How does a binder grip a protein surface where charged side chains, which water solvates well, lie among exposed backbone and small nonpolar patches? That is the problem at this site on an ArnR1-like winged helix-turn-helix domain-containing protein from the TACK group of archaea. All structures and binding changes here are computed, and none has been checked by experiment.

The target sequence is: MALKAIHIHRVYGEDMLRRSGRRTKYDIYAEILEVVRRLEPCSLTRASYGARLPVDRAKKVIEKLVSAGLLHEELINDKKRYRITGRGLEFLEVYWKMREFMVILEG

The starting nanobody is: QVQLVESGGGLVQVGGSLRLSCVVSGSISRFGSVGWYRQAPGKRREMVADISSLGLISYAGSVKGRFTISRDNAKKTSYLQMNNVKPEDTGVYYCRLFLLSSYWGQGTQVTVSS

Predicted structure:
Amino acid sequence: MALKAIHIHRVYGEDMLRRSGRRTKYDIYAEILEVVRRLEPCSLTRASYGARLPVDRAKKVIEKLVSAGLLHEELINDKKRYRITGRGLEFLEVYWKMREFMVILEG
Amino acid sequence: QVQLVESGGGLVQVGGSLRLSCVVSGSISRFGSVGWYRQAPGKRREMVADISSLGLISYAGSVKGRFTISRDNAKKTSYLQMNNVKPEDTGVYYCRLFLLSSYWGQGTQVTVSS
Repeated sequence: MALKAIHIHRVYGEDMLRRSGRRTKYDIYAEILEVVRRLEPCSLTRASYGARLPVDRAKKVIEKLVSAGLLHEELINDKKRYRITGRGLEFLEVYWKMREFMVILEG
Repeated sequence: QVQLVESGGGLVQVGGSLRLSCVVSGSISRFGSVGWYRQAPGKRREMVADISSLGLISYAGSVKGRFTISRDNAKKTSYLQMNNVKPEDTGVYYCRLFLLSSYWGQGTQVTVSS
């Protein structure tokens, strides 16, 4: 998380990250995927906290990501845990490449 | 029309090996990500492995180190090599192709016996 958080700040700069009060749905997907990738096997509560979403919203997003094959759900000691899929890793790679272009175009 | 056909299922002894194949036929614009899922009786279908169109791979914790997923882009085929199989690996195995829609195969039965 620390390295990715630093990368996020460097890509968008402090002003963009500090001023952004609204994330697009794709930003939210990417943040959940990044948190899960770093903390896998990741609990809902940790994903909720790391992505700054209420637990009920994080649950709905995670269910959508699992359905789309970007995350997969496992039971570990009878508790639900999440891992990023290879397709989810590809989503993140594409997402950050697009954001790099958008920073340049908006700059 | 896109069709996915799994093959290679059957009876295998505990500790043995089995190789599943998923062949994609029909007109597709690209060979997208492939996921392998399994479903045991009375349980929901769960992903066991996937491989993206860029070759990025994940495994469920229960199969990591025992199963290997691969793809052959020229043949539009994905393989699931199952080694050191366990009774809990018993189920119907499905492949899923991710494009603008998801496509599923019919499934192939894997039964692990002692």

Numbering runs sequentially along each chain, not by an antibody scheme. The binder's CDR2 loop lies against the target helix that begins at G86, while CDR3 reaches the target's S67, A68, G69 and R87.

Binder L56, in CDR2, rests on the target's G86, L89 and E90. What does L56Y do? It is predicted to bind better and is carried forward. Tyrosine keeps those contacts, reaches the target's A2 and E93, and hydrogen bonds to E93. Either the broader surface or the new bond could be responsible.

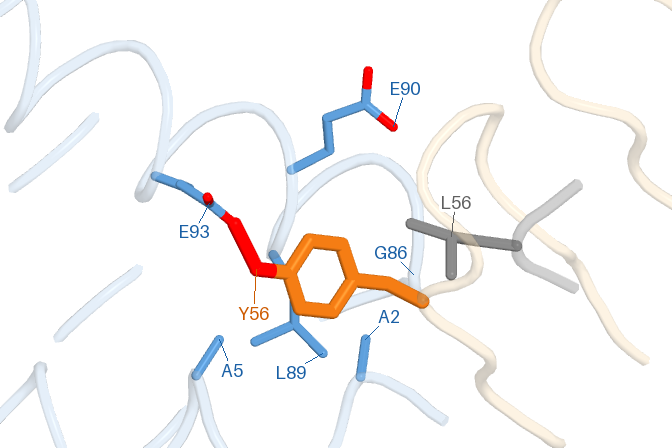
L56Y near target L89, E90 and E93, with the old side chain gray, the new one orange and target residues blue. Dashes in these pictures mark polar contacts in a single prediction; the discussion ignores those that don't recur across predictions.

Binder S33 touches target R87, and binder S52 hydrogen bonds to target E90. What if S33E and S52K offer each partner an opposite charge? The predicted loss is large. No reliable pose emerges; perhaps the longer side chains do not fit, though neither can be blamed alone.

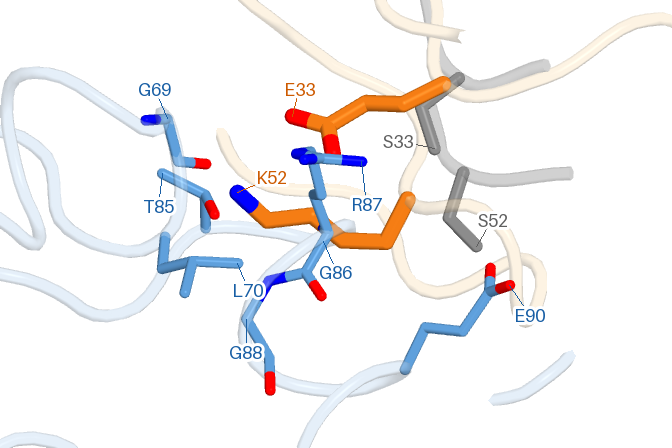
S33E and S52K laid onto the earlier pose, near target R87 and E90.

In CDR3, F98 lies against the target's G69 and R87. How does F98V fare? It comes out behind in the prediction. Valine retains only R87, suggesting it is too small to cover this patch. Binder S33 gains a hydrogen bond to R87, while binder G61 loses its backbone bond to target E74.

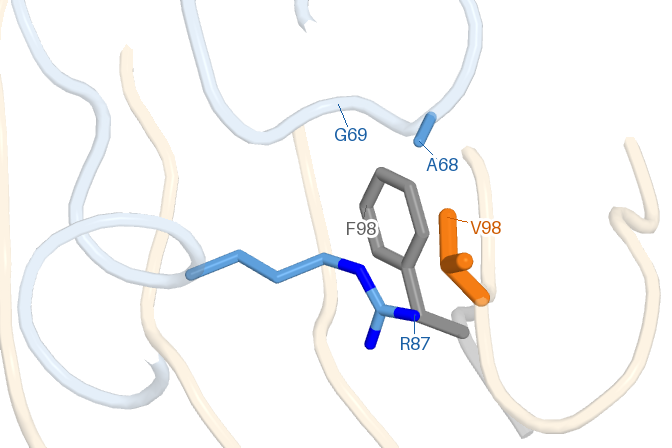
F98V beside target A68, G69 and R87.

Binder I57 grazes target G86, while binder S58 touches target T85 and bonds to the G86 backbone. What follows from I57T with S58M? Predicted binding is about the same. T57 stays peripheral, and M58 trades the hydrogen bond for added contact with the target's H72 and I84, changes that may cancel.

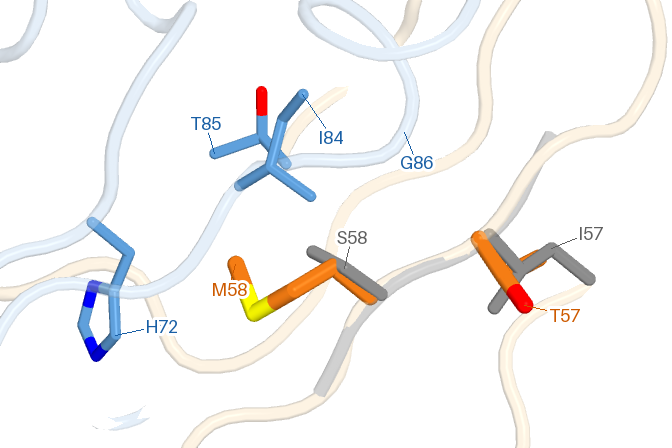
I57T and S58M near target H72, I84, T85 and G86.

Binder Y56 covers the target helix, and binder R96 bonds to the backbone of target S67. What about Y56H with R96L? By the model, this variant is less likely to bind. Histidine keeps the bond to target E93 but loses A2, L96 makes no lasting contact, and binder L54 loses its backbone bond to target E90. Either substitution could carry the cost.

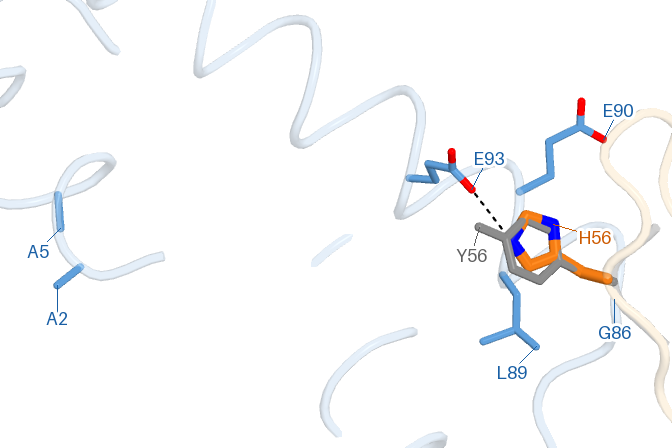
Y56H near target A2, L89, E90 and E93.

Binder S58 meets target T85 and G86, and binder F98 meets target G69 and R87. How do S58A and F98W do together? They bring a predicted gain, and both join the best design so far. Tryptophan also covers target A68, and alanine still touches T85. The hydrogen bonds from binder S58 and R96 disappear, so improved packing may outweigh them.

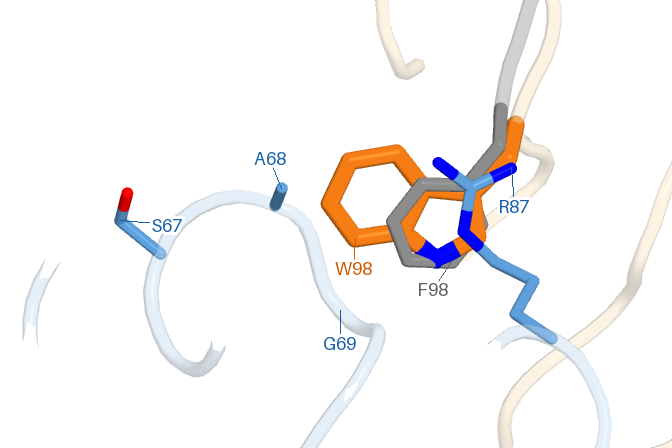
F98W beside target S67, A68, G69 and R87.

Binder Y56 spans the target's G86, L89, E90 and E93. What happens with Y56Q? It is predicted to destabilize the complex. Glutamine bonds to E93 and the E90 backbone but packs only against L89, and binder S52 and L54 lose their bonds to E90. Polar contacts seem a poor replacement for the ring.

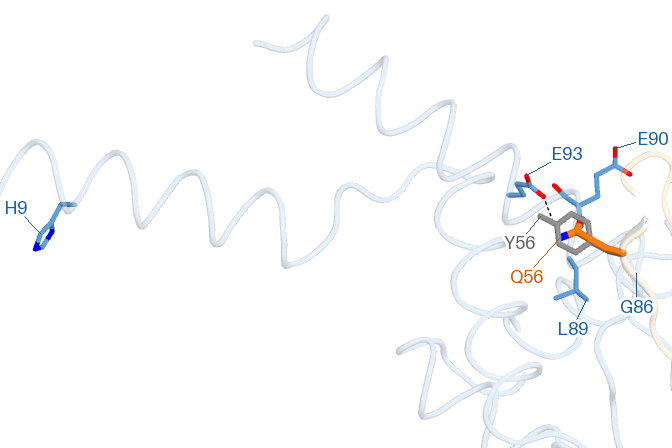
Y56Q near target L89, E90 and E93.

Binder S53 holds target E90 through both backbone and side chain, while binder W98 covers target A68, G69 and R87. Where do S53N and W98Y lead? The variant falls far behind in the prediction. N53 keeps only the backbone bond and Y98 loses A68, so two parts of the interface may weaken at once.

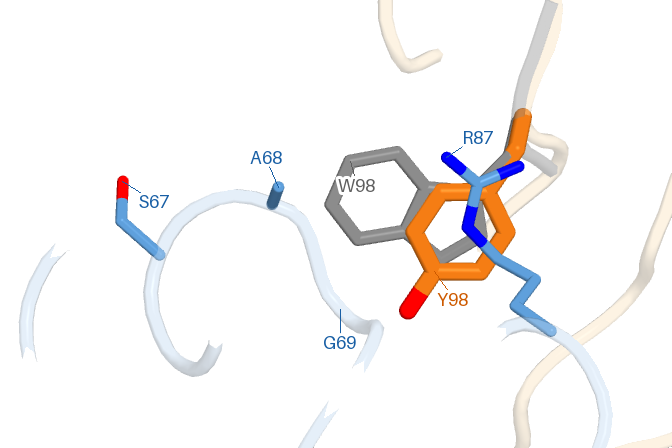
W98Y beside target A68, G69 and R87.

Binder I57 only brushes the target's G86 and L89. What does I57T do alone? The prediction is essentially unchanged, and isoleucine stays. Threonine is just as marginal, which probably explains the indifference.

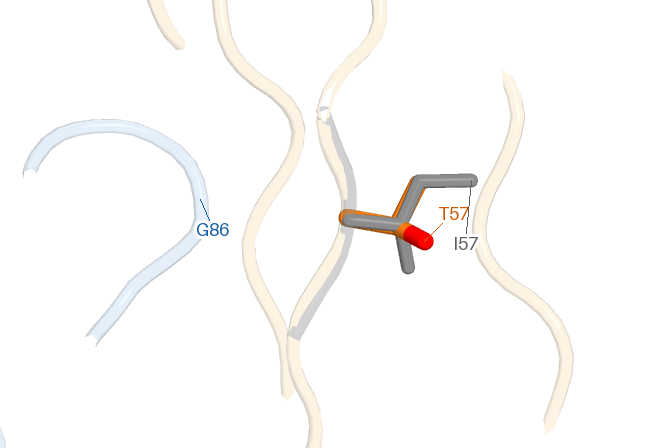
I57T near target G86.

Binder Y59, in CDR2, has only a glancing contact with target R83. What comes of removing its hydroxyl with Y59F? The substitution is predicted to stabilize the complex and is kept. Phenylalanine merely skims the target's H72 and R83, so the contacts do not explain the gain.

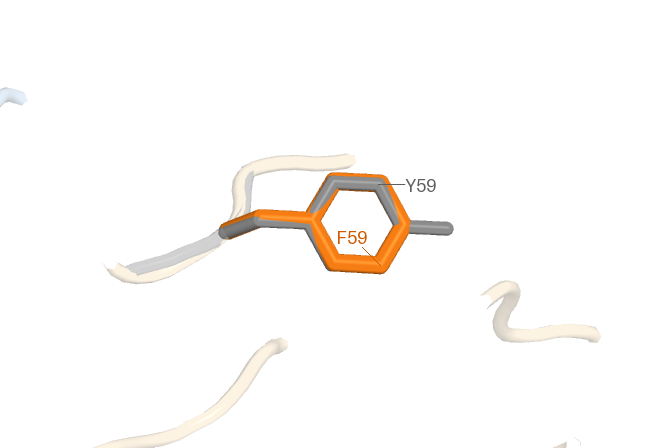
Y59F, with no target residue close enough to draw.

From that light touch on target H72 and R83, what does F59M change? The variant is predicted to bind worse. Methionine has no persistent contact, and binder G61 loses its backbone bond to target E74. The ring may help position this stretch of the binder.

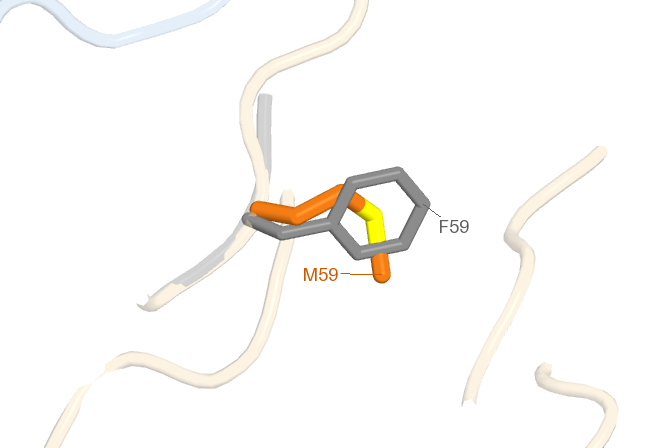
F59M, with the old binder laid onto the new pose and no target residue close enough to draw.

Binder W98 sits over target A68, G69 and R87. What if W98F restores the original residue? The result is a predicted loss, although phenylalanine touches the same three residues and binder R96 regains its bond to target S67. This isolates a benefit of tryptophan, plausibly its larger ring surface.

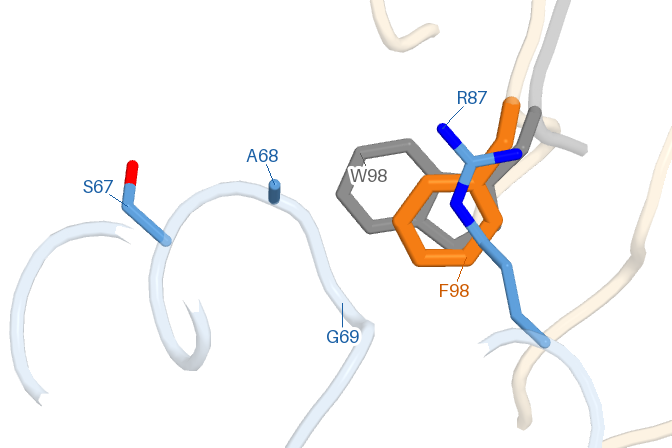
W98F beside target S67, A68, G69 and R87.

Binder Y56 lies along the target helix and hydrogen bonds to its E93. How does Y56F compare? The two are about level in the prediction, and tyrosine stays. Phenylalanine keeps the packing without the bond, suggesting that the ring matters more than the hydroxyl.

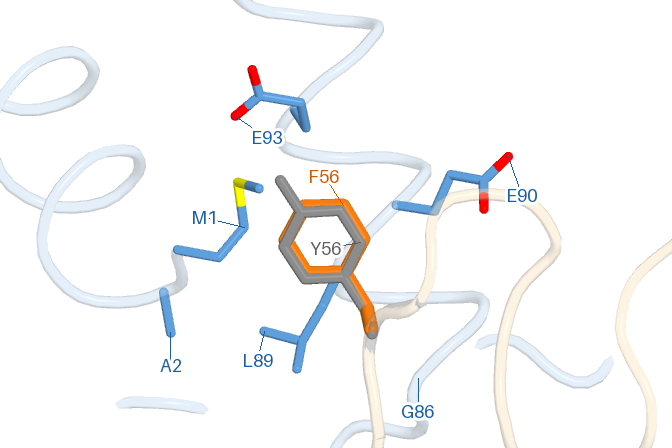
Y56F near target G86, L89, E90 and E93.

Binder D50, in CDR2, touches target T85 and G86 and bonds to the backbone of G86 and R87. What is the effect of D50L? The model makes binding far less likely and finds no dependable pose. Backbone NH groups at the start of a helix suit a carboxylate, and leucine, though similar in size, cannot accept their hydrogen bonds.

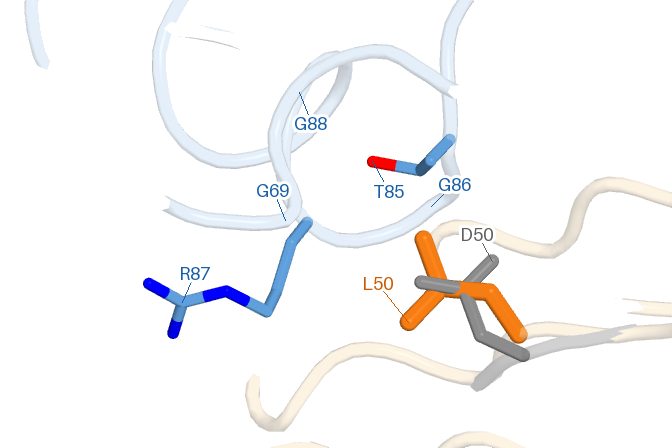
D50L laid onto the earlier pose, near target T85, G86 and R87.

What if D50G removes the side chain facing that same target backbone? The predicted loss is again large, with no trustworthy pose. Glycine adds no bulk, so crowding alone is unlikely to explain this position's sensitivity.

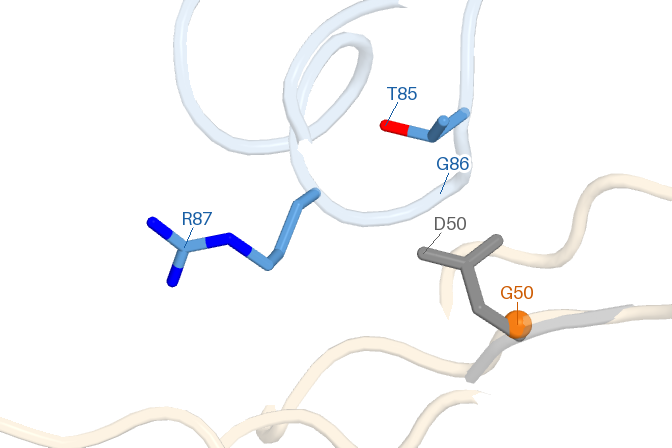
D50G laid onto the earlier pose, near target T85, G86 and R87.

Binder S52 bonds to target E90, and binder Y56 reaches along the helix to target E93. How does S52G with Y56P turn out? It is predicted to bind far worse. Glycine loses the E90 bond and proline loses E93. Proline may also distort the loop, but the two substitutions' effects cannot be separated.

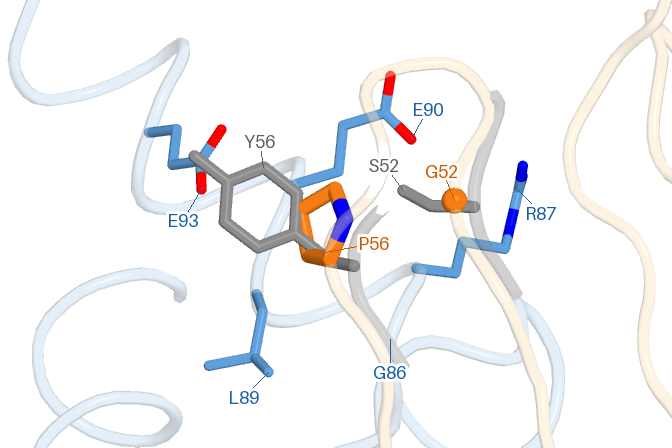
S52G and Y56P near target G86, L89, E90 and E93.

Binder L54 touches target E90 and bonds to it through its backbone, while binder I57 skirts target G86 and L89. What do L54R and I57T yield? Predicted binding hardly moves, and neither is kept. T57 remains marginal. Arginine preserves the E90 contacts and adds a salt bridge to target E93, perhaps offset by the cost of shedding water.

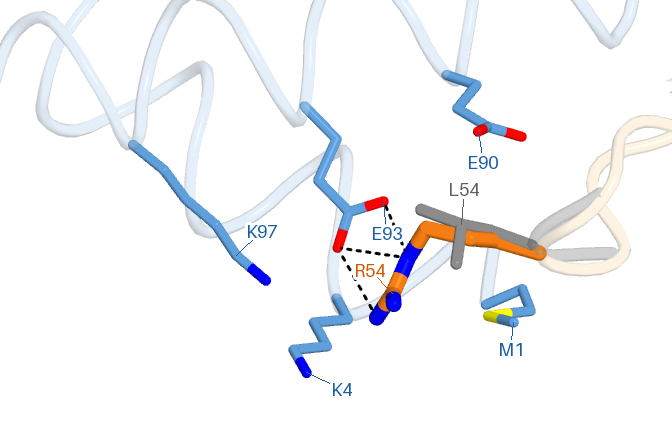
L54R near target E90, E93 and K97, with the old binder laid onto the new pose.

With binder L54 on target E90 and binder F59 near target H72 and R83, what about L54R with F59I? This pair comes out behind in the prediction. R54 now sits near the like-charged target K97, without the salt bridge. I59 loses contact, and the bond from binder G61 to target E74 disappears. The resemblance to F59M points toward position 59, though repulsion may contribute.

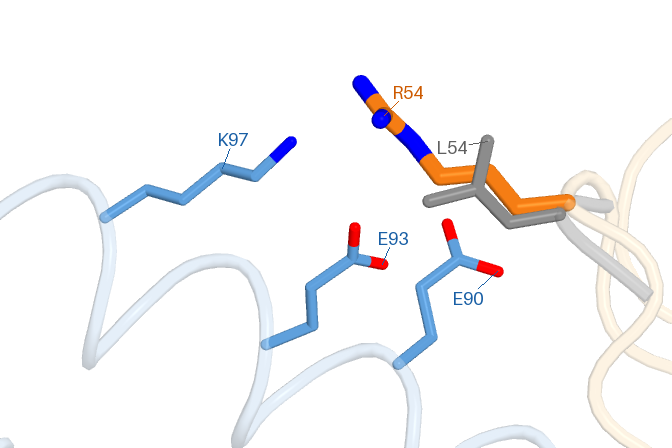
L54R near target E90, E93 and K97.

Binder D50 accepts hydrogen bonds from the backbone of target G86 and R87. How does D50A fare? It is predicted to destabilize the complex greatly, leaving no convincing pose. Like leucine and glycine, alanine lacks the carboxylate, the likely common cause.

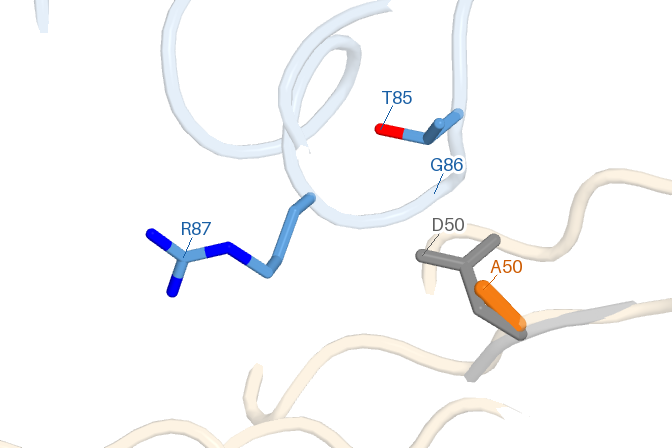
D50A laid onto the earlier pose, near target T85, G86 and R87.

The best design overall carries L56Y, S58A, Y59F and F98W, and is predicted to bind far better than the start.

Its sequence is: QVQLVESGGGLVQVGGSLRLSCVVSGSISRFGSVGWYRQAPGKRREMVADISSLGYIAFAGSVKGRFTISRDNAKKTSYLQMNNVKPEDTGVYYCRLWLLSSYWGQGTQVTVSS

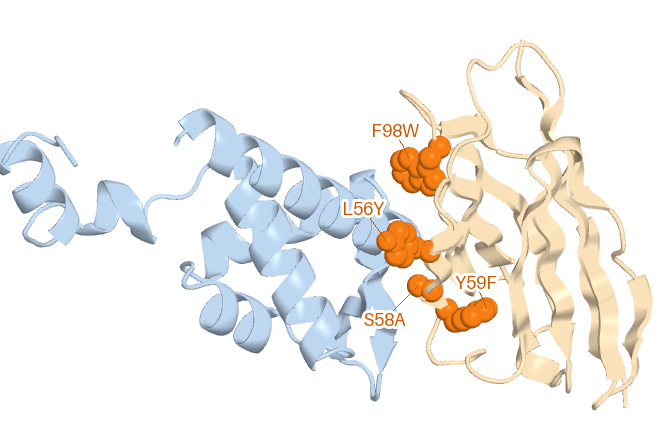
The final complex, with the target pale blue, the binder pale orange and side chains that differ from the start as orange spheres.

The predictions favor a binder with aspartate at 50 to cap the target helix at G86 and R87, and with serines at 52 and 53 that join the loop backbone in holding target E90. Around this polar center they favor rings: tyrosine or phenylalanine at 56 along the helix, tryptophan at 98 over target A68, G69 and R87, and phenylalanine at 59, whose role may be indirect. Binder positions 57 and 58 appear more tolerant.

The predictions argue against stripping the carboxylate from position 50, shrinking the ring at 98, or giving up the rings at 56 and 59. Variants that alter binder S52 or S53 also fare badly, though always alongside another substitution. Added charges bring no predicted gain in the variants tried, even where a salt bridge forms.